Antibody recognition of a tyrosine-bearing loop on a LexA family protein

A tyrosine followed by a proline, in a surface loop, marked this site on a LexA family protein from Enterobacteriaceae. The binder was an antibody Fv, numbered here sequentially along each chain. All structures and binding outcomes were predicted by computer, and none was measured.

Target: RREVSALTDARKTLAYDFFRILRAPHEYVVRNRPSTFFVRAAGLSMINAGINDGAILVVDRSLTARHGSIVVALVDGEFTVKILHTYPELLLMPSNPAYKPIRVNPESLEIWGVVTFALNQFSHVHAR

Starting Fv: VH: QVQLQQSGSELVRPGASVKLSCKASGYTSPFASIHWVKQRPGQGLEWIGTIATWDGYTYYDEKFKNKATLTVDTSSSTAFMQLSSLTSEDSAVYFCTRYDYPDRNVRSLEYWGQGTLVTVSA VL: QAVVTQESALTTSPGETVTLTCRSSTGAVTEDNPANWVQEKPDHFFTGLIGDTSYRQPGVPARFSGSLIGHKAALTITGAQTEDESVYFCALLINGLWVFGGGTKLTVL

The two are predicted to dock like this:
Amino acid sequence: RREVSALTDARKTLAYDFFRILRAPHEYVVRNRPSTFFVRAAGLSMINAGINDGAILVVDRSLTARHGSIVVALVDGEFTVKILHTYPELLLMPSNPAYKPIRVNPESLEIWGVVTFALNQFSHVHAR
Amino acid sequence: QVQLQQSGSELVRPGASVKLSCKASGYTSPFASIHWVKQRPGQGLEWIGTIATWDGYTYYDEKFKNKATLTVDTSSSTAFMQLSSLTSEDSAVYFCTRYDYPDRNVRSLEYWGQGTLVTVSA
Amino acid sequence: QAVVTQESALTTSPGETVTLTCRSSTGAVTEDNPANWVQEKPDHFFTGLIGDTSYRQPGVPARFSGSLIGHKAALTITGAQTEDESVYFCALLINGLWVFGGGTKLTVL
């Protein structure tokens, strides 16, 4: 983008010092193309982790989930986004106190992928 | 920080029951597990079982399934363990320990109570 | 029934590195068997040191570390100090149950 093109050389330098501008943000978030997927989050169970309703999640299916990973998991035939807890017991933990933890059987737990980024939309662009 | 205060010593007769308490104070997660541990004199530690604060789910070591009953009162932040049909083998110090489930990768502190001594007809 | 085994006693000197181990009768200790390390000081004063095999709890000195070494869980004290003289217990999660070892008495001379 050309946000700083109108500045003097000194002011242009200061603008870059305050912010690190990413020219190609898709390259920043897509670390492994064959294993990276974009899925839309629904609901409020992860709001305190910074994942709004309708956020786009960047999911890497090549990563091994660990304690504290935000995961896309299959629970009772439906996908959900939760925090994996492996200690002191196996749970899928929400990041919202209004939602209860999901107790899971280790033999039936299906982790689809690990969430690496969330893209929240704050501005709406109307189609012409 | 969480602090765990356990009830005072108990001197009881064989065949009786006793109910021990473990009260949490300080900032606590609405999602926690409370575990109970037995220490007999000159012995190591034995894990008894656990109870979840949000749904009351309990899980026990097989040795304690017919001995211990765990409950929780969330309004008072107090966990309880009832020991039934007491024998001399139940004379021990009993500890509660609490794990608070954090939202993300930060692992919570594991907090220990000071222990409650139970003496059966000694 | 699973049995968790620790050294009964170890002796070290101030400044030395000592490693306590924790093994399971059911097989190798893996990341599916998270270890919890607890220190017992006099008068039944228990302090959690390490959870989930390697997580050092806040306030625990940096000389304490947890890991998997070979087929065992391990507590390593790098640069032991005289106040580290205590009994150390490990607990392993085995088939959904927490199983404690017998404890290791560490002497620092």

In the starting model, that tyrosine, target Tyr87, lay against light-chain Pro34, Asp52 and Trp98 and heavy-chain Tyr99, and formed a hydrogen bond with light-chain Asn36. The heavy chain also covered the target's neighbouring Pro88, its strand residues His85, Leu91 and Met93, and a loop stretch from Pro97 to Arg103.

The first design carried heavy-chain p.Glu110Ser, and predicted binding held about steady. This CDR-H3 glutamate had only grazed target Tyr87, and serine made no lasting contact, so there was apparently little to lose. The starting Fv remained the running best.

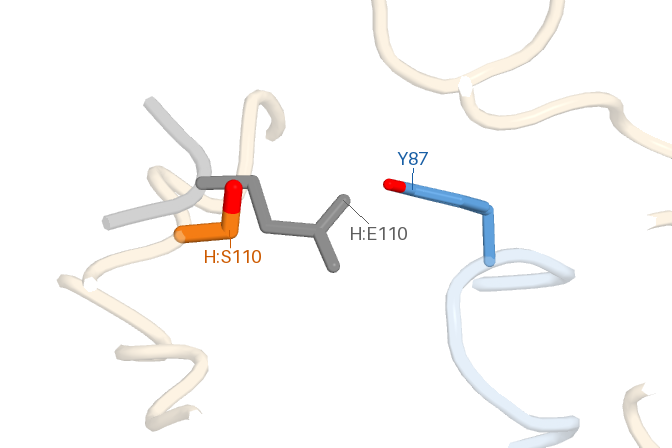
Heavy-chain p.Glu110Ser near target Tyr87, with the old side chain gray, the new one orange and the target blue. Throughout, dashed lines are the polar contacts of just the one model drawn; the text counts only contacts that most of the models share.

The heavy-chain p.Tyr57Arg design appeared, in the model, to bind far less strongly than the running best. The CDR-H2 tyrosine had rested against target Arg103, whereas the mutant could not be placed reliably. Repulsion between the two arginines was a plausible cause.

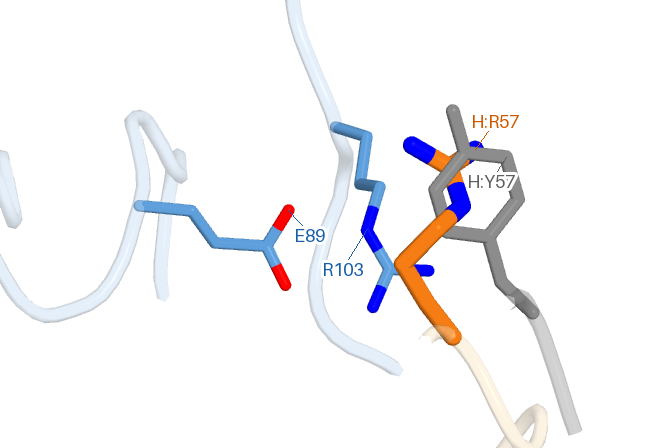
Heavy-chain p.Tyr57Arg with target Glu89 and Arg103.

With heavy-chain p.Tyr101Phe + heavy-chain p.Pro102Gly + light-chain p.Pro34Tyr, the target was expected to be held far more weakly. In CDR-H3, Tyr101 had covered target His85, Pro88, Leu91 and Met93, while the adjacent proline had no stable contact. The CDR-L1 proline had met target Tyr87. No dependable complex emerged, and the lost hydroxyl, added bulk and possibly looser loops could not be separated as causes.

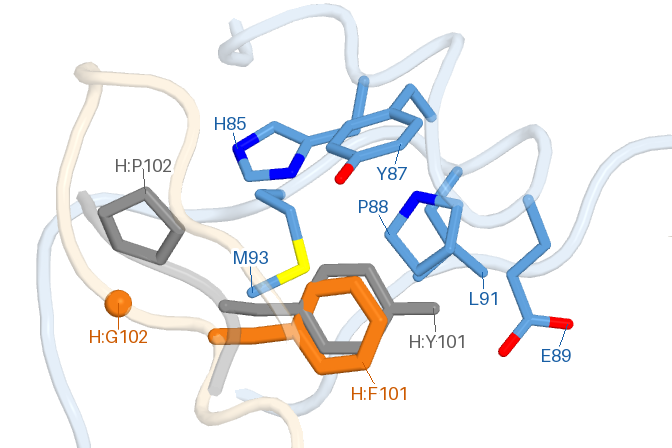
Heavy-chain p.Tyr101Phe + p.Pro102Gly with target His85, Pro88, Leu91 and Met93.

For heavy-chain p.Asp55Thr, the computed binding outlook was strongly negative. The CDR-H2 aspartate had formed a salt bridge with target Arg103, which neutral threonine could not replace, and the mutant's placement was uncertain. That arginine seemed to need an acidic partner nearby.

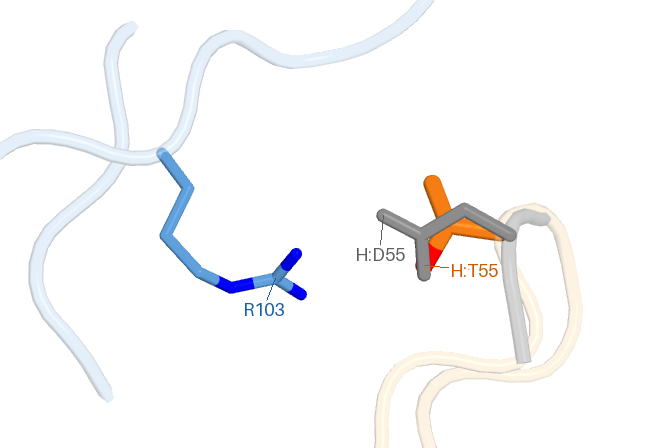
Heavy-chain p.Asp55Thr, laid onto the earlier pose, beside target Arg103.

Predicted affinity decreased following heavy-chain p.Phe31Tyr + p.His35Tyr + p.Tyr101Arg. In CDR-H1, Phe31 had spanned target Pro97, Tyr99, Lys100 and Pro101, but tyrosine retained only the last of these. Heavy-chain position 35 skimmed target Pro88 before and after, and the new CDR-H3 arginine kept none of its predecessor's packing. Either loss of aromatic coverage could have contributed.

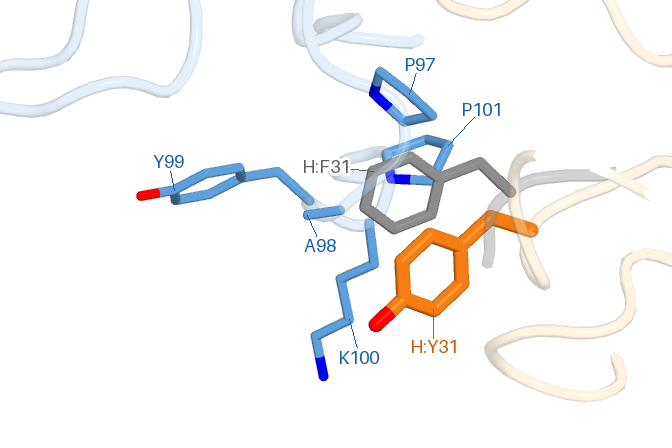
Heavy-chain p.Phe31Tyr with target Pro97 to Pro101, the old binder laid onto the new pose.

With light-chain p.Trp98Tyr, modelled binding deteriorated against the running best. The CDR-L3 tryptophan had lain across target Tyr87 and Pro88, whereas the smaller ring scarcely reached the proline. Heavy-chain Tyr101 also left target His85 and Pro88, and light-chain Asn36 lost its hydrogen bond. New hydrogen bonds, from heavy-chain Trp54 to the target Pro101 backbone and from heavy-chain Asp103 to target Ser95, evidently did not compensate.

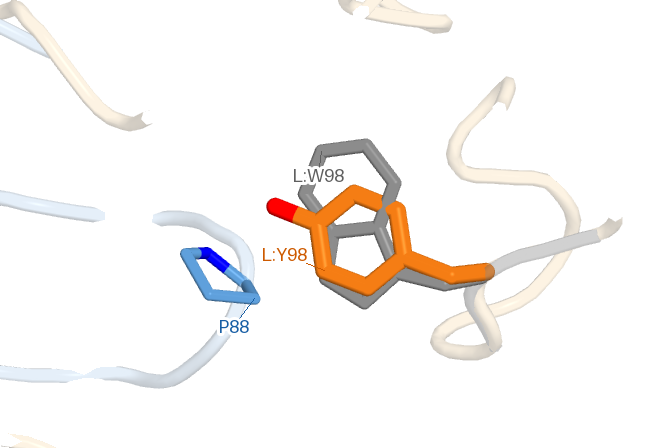
Light-chain p.Trp98Tyr with target Pro88, the old binder laid onto the new pose.

The heavy-chain p.Tyr99Arg + p.Pro102Leu + p.Arg107Gln design was predicted to bind less strongly. Within CDR-H3, Arg99 traded the tyrosine's packing against target Tyr87 and Pro88 for glancing contact with Pro88 and Glu89. The new leucine brushed target Pro97, and the glutamine settled against target Tyr87, where its predecessor had only grazed His67. The Fv shifted, with the same losses at heavy-chain Tyr101 and light-chain Asn36 as in the preceding design, but no single mutation could be blamed.

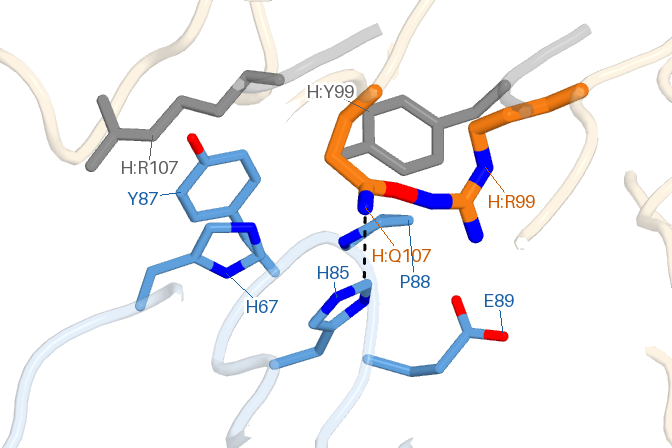
Heavy-chain p.Tyr99Arg + p.Arg107Gln with target His67, Tyr87, Pro88 and Glu89.

Had heavy-chain p.Tyr101Asp been adopted, the target would have been held far more weakly, according to the prediction. The ring's contacts with target His85, Pro88, Leu91 and Met93 gave way to a complex with no trustworthy arrangement. A short carboxylate, costly to remove from water, probably suited this largely nonpolar patch poorly.

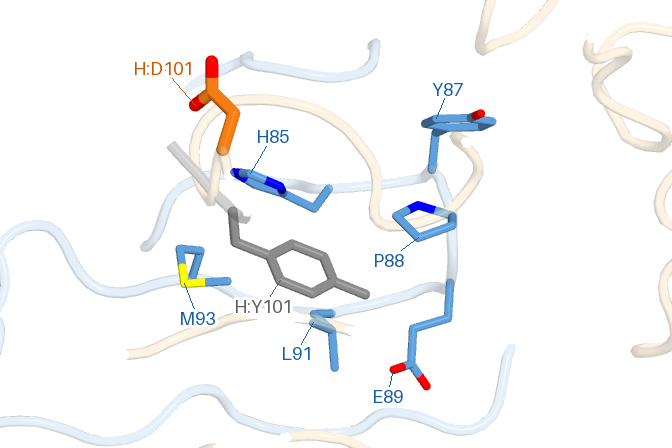
Heavy-chain p.Tyr101Asp, laid onto the earlier pose, with target His85, Pro88, Leu91 and Met93.

The predicted binding outlook for heavy-chain p.Asp103Phe was roughly neutral. The CDR-H3 aspartate had lightly touched target Asn48, Pro94 and Ser95. Phenylalanine lay along target Ser95, Asn96 and Pro97, and heavy-chain Val106 reached target His67. The contacts did not explain why this extra packing brought no gain, and the starting Fv stayed the running best.

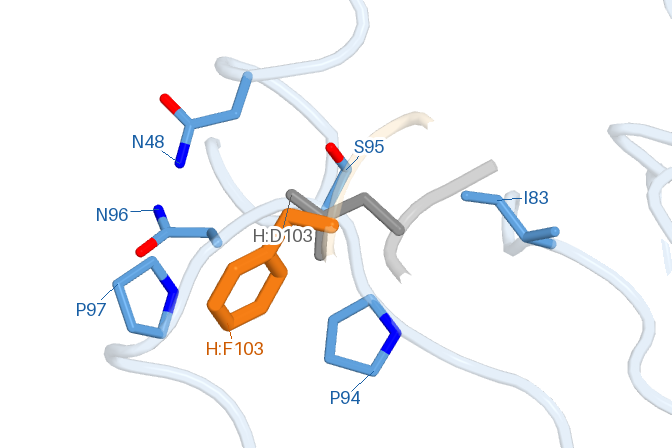
Heavy-chain p.Asp103Phe with target Asn48 and Pro94 to Pro97.

Following heavy-chain p.Tyr57Asp + light-chain p.Asn36Val + light-chain p.Asp52Phe, computed affinity increased, and this design became the running best. Heavy-chain Asp57 replaced ring packing against target Arg103 with a backbone hydrogen bond. In the light chain, Val36 of CDR-L1 exchanged a hydrogen bond to target Tyr87 for packing, and Phe52 of CDR-L2 met target His67 as well as Tyr87. Heavy-chain Trp54 gained contact with target Lys100 and the Pro101 backbone, and heavy-chain Asp103 bonded to target Ser95, although heavy-chain Asp55 lost its salt bridge and heavy-chain Tyr101 left target His85. A more nonpolar enclosure for the target's tyrosine and another acid near its arginine were both plausible benefits, but neither was tested alone.

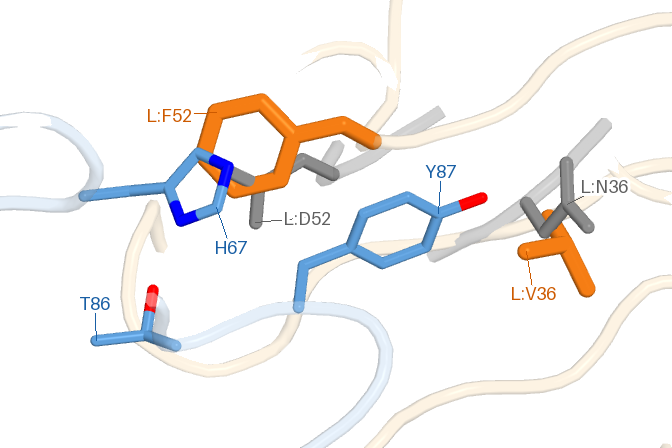
Light-chain p.Asp52Phe + p.Asn36Val with target His67, Thr86 and Tyr87.

On this new background, heavy-chain p.Phe31Tyr + p.Tyr59Lys + p.Ser108Asp made predicted binding deteriorate sharply. Heavy-chain Tyr31 kept the old packing and added a hydrogen bond to the target Pro97 backbone. Lys59, at a previously unengaged CDR-H2 position, paired with target Glu89, and Asp108 of CDR-H3 turned a faint contact with target Tyr87 into packing and a hydrogen bond. However, the Fv shifted. Although heavy-chain Asp55 regained its salt bridge, heavy-chain Trp54 lost its recent gains, and target Glu89 lost a hydrogen bond from heavy-chain Ser33 and came near the like charge of heavy-chain Asp57. These wider costs may have outweighed the attractive local contacts.

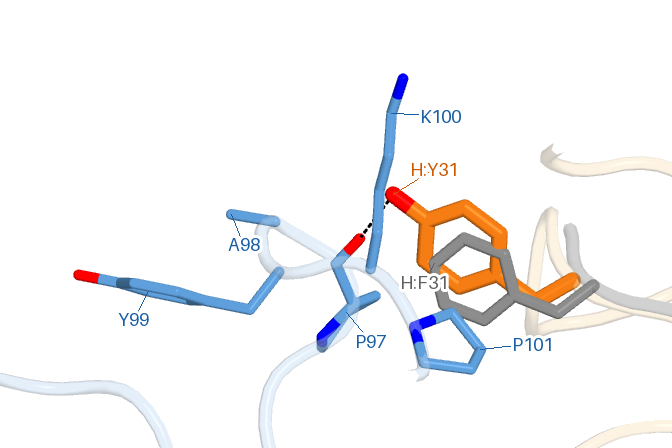
Heavy-chain p.Phe31Tyr with target Pro97 to Pro101.

The heavy-chain p.Thr58Asn design appeared, by computation, to bind more strongly than the running best, and replaced it. Both threonine and asparagine lay at the fringe of target Arg103, but the next CDR-H2 residue, Tyr59, now packed against that arginine. The benefit was therefore probably indirect, perhaps through an adjustment of the loop.

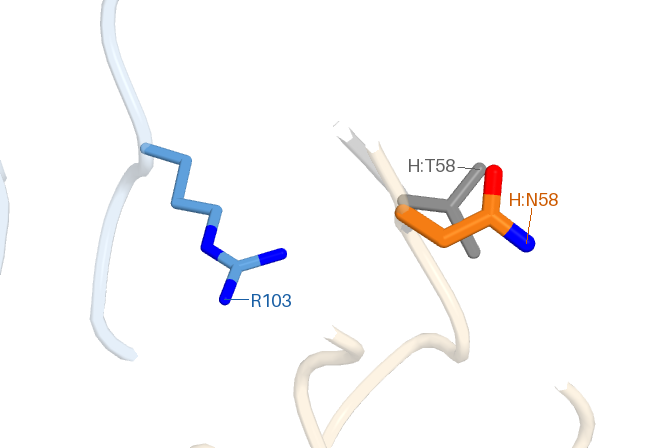
Heavy-chain p.Thr58Asn near target Arg103.

With light-chain p.Trp98Ile, the target was expected to be held much more weakly. Tryptophan had covered target Tyr87 and Pro88 and hydrogen-bonded to the Pro88 backbone. Isoleucine made no persistent contact, and heavy-chain Ser33 lost hydrogen bonds to target Glu89 and Arg103, although heavy-chain Tyr99 gained packing against target Tyr87. Together with the earlier tyrosine mutation, this suggested that the position needed the breadth and reach of an indole.

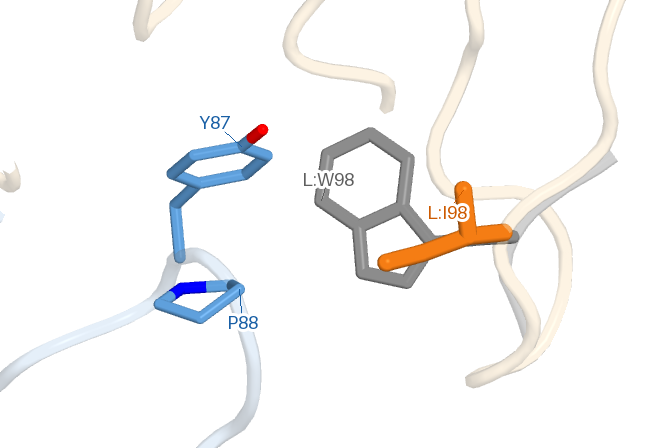
Light-chain p.Trp98Ile with target Tyr87 and Pro88.

For heavy-chain p.Ala52Gly + heavy-chain p.Asp57Arg + light-chain p.Gly51Tyr, the modelled binding outlook was strongly negative. In CDR-H2, glycine gave up most of alanine's contact with target Arg103, and the new arginine kept the backbone hydrogen bond but lost the salt bridge that aspartate had by then formed. Heavy-chain Ser33 and Thr50 also lost hydrogen bonds to that target residue. The new framework tyrosine met target Tyr87 and heavy-chain Asp55 recovered its salt bridge, but disruption around target Arg103 probably mattered more.

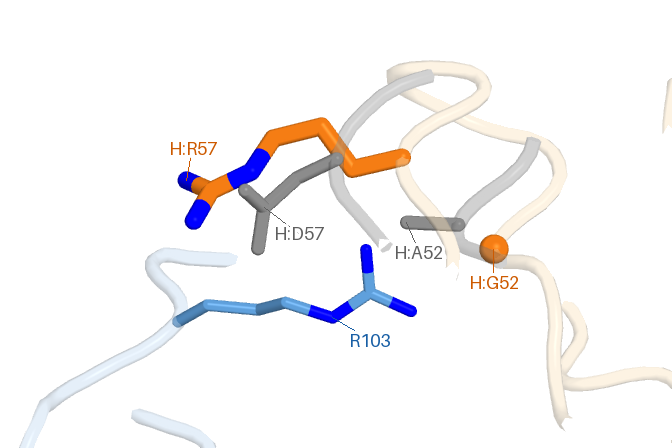
Heavy-chain p.Asp57Arg + p.Ala52Gly beside target Arg103.

Predicted affinity fell steeply following heavy-chain p.Asp57Tyr + heavy-chain p.Tyr101Glu + light-chain p.Phe52Asp. The reversions removed the acid paired with target Arg103 and the ring against target His67 and Tyr87. Glutamate replaced a tyrosine that had covered target Pro88, Leu91 and Met93 and hydrogen-bonded to Glu89, a residue likely to repel another acid. No reliable complex resulted, and each mutation's share remained unknown.

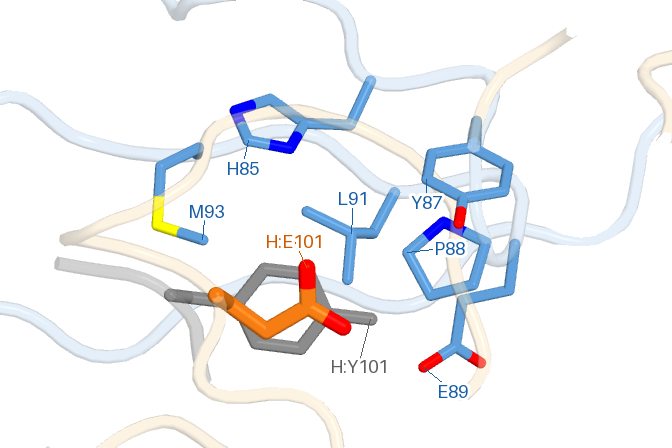
Heavy-chain p.Tyr101Glu, laid onto the earlier pose, with target Pro88, Glu89, Leu91 and Met93.

With heavy-chain p.Tyr99His + heavy-chain p.Tyr101Pro + light-chain p.Phe52Asp, computed binding deteriorated greatly against the running best. Both CDR-H3 tyrosines had touched target Pro88, and the phenylalanine had met target His67 and Tyr87. The mutant's position could not be established, plausibly because so much aromatic surface was removed at once, though proline may also have distorted the loop.

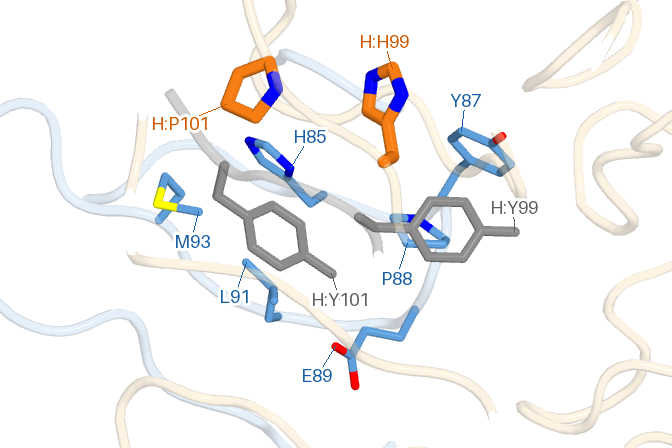
Heavy-chain p.Tyr101Pro + p.Tyr99His, laid onto the earlier pose, with target Tyr87, Pro88, Leu91 and Met93.

The best design overall carried heavy-chain p.Tyr57Asp + p.Thr58Asn and light-chain p.Asn36Val + p.Asp52Phe. It was predicted to bind far better than the starting Fv, and its interface was modelled with confidence.

Final Fv: VH: QVQLQQSGSELVRPGASVKLSCKASGYTSPFASIHWVKQRPGQGLEWIGTIATWDGDNYYDEKFKNKATLTVDTSSSTAFMQLSSLTSEDSAVYFCTRYDYPDRNVRSLEYWGQGTLVTVSA VL: QAVVTQESALTTSPGETVTLTCRSSTGAVTEDNPAVWVQEKPDHFFTGLIGFTSYRQPGVPARFSGSLIGHKAALTITGAQTEDESVYFCALLINGLWVFGGGTKLTVL

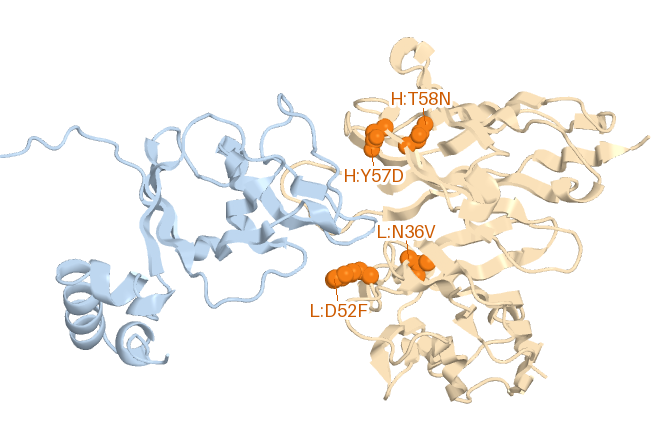
The final complex, with the target pale blue, the binder pale orange and the side chains that differ from the start as orange spheres.

The predictions favored nonpolar and aromatic surroundings for target Tyr87 and Pro88, supplied by light-chain Pro34, Val36, Phe52 and Trp98 and heavy-chain Tyr99 and Tyr101. Among these, single mutations supported the tryptophan and heavy-chain Tyr101 most directly. The rings of heavy-chain Phe31 and Trp54 covered the area around target Pro101. Target Arg103 was best served by an acidic CDR-H2 bearing Asp55, Asp57 and the indirectly helpful Asn58, with hydrogen bonds from heavy-chain Ser33 and Thr50 and packing from heavy-chain Ala52 and Tyr59. The predictions disfavored designs with arginine at heavy-chain position 57, a charge at heavy-chain position 101 or a smaller side chain at light-chain position 98, as well as new contacts gained at the expense of the surrounding interface.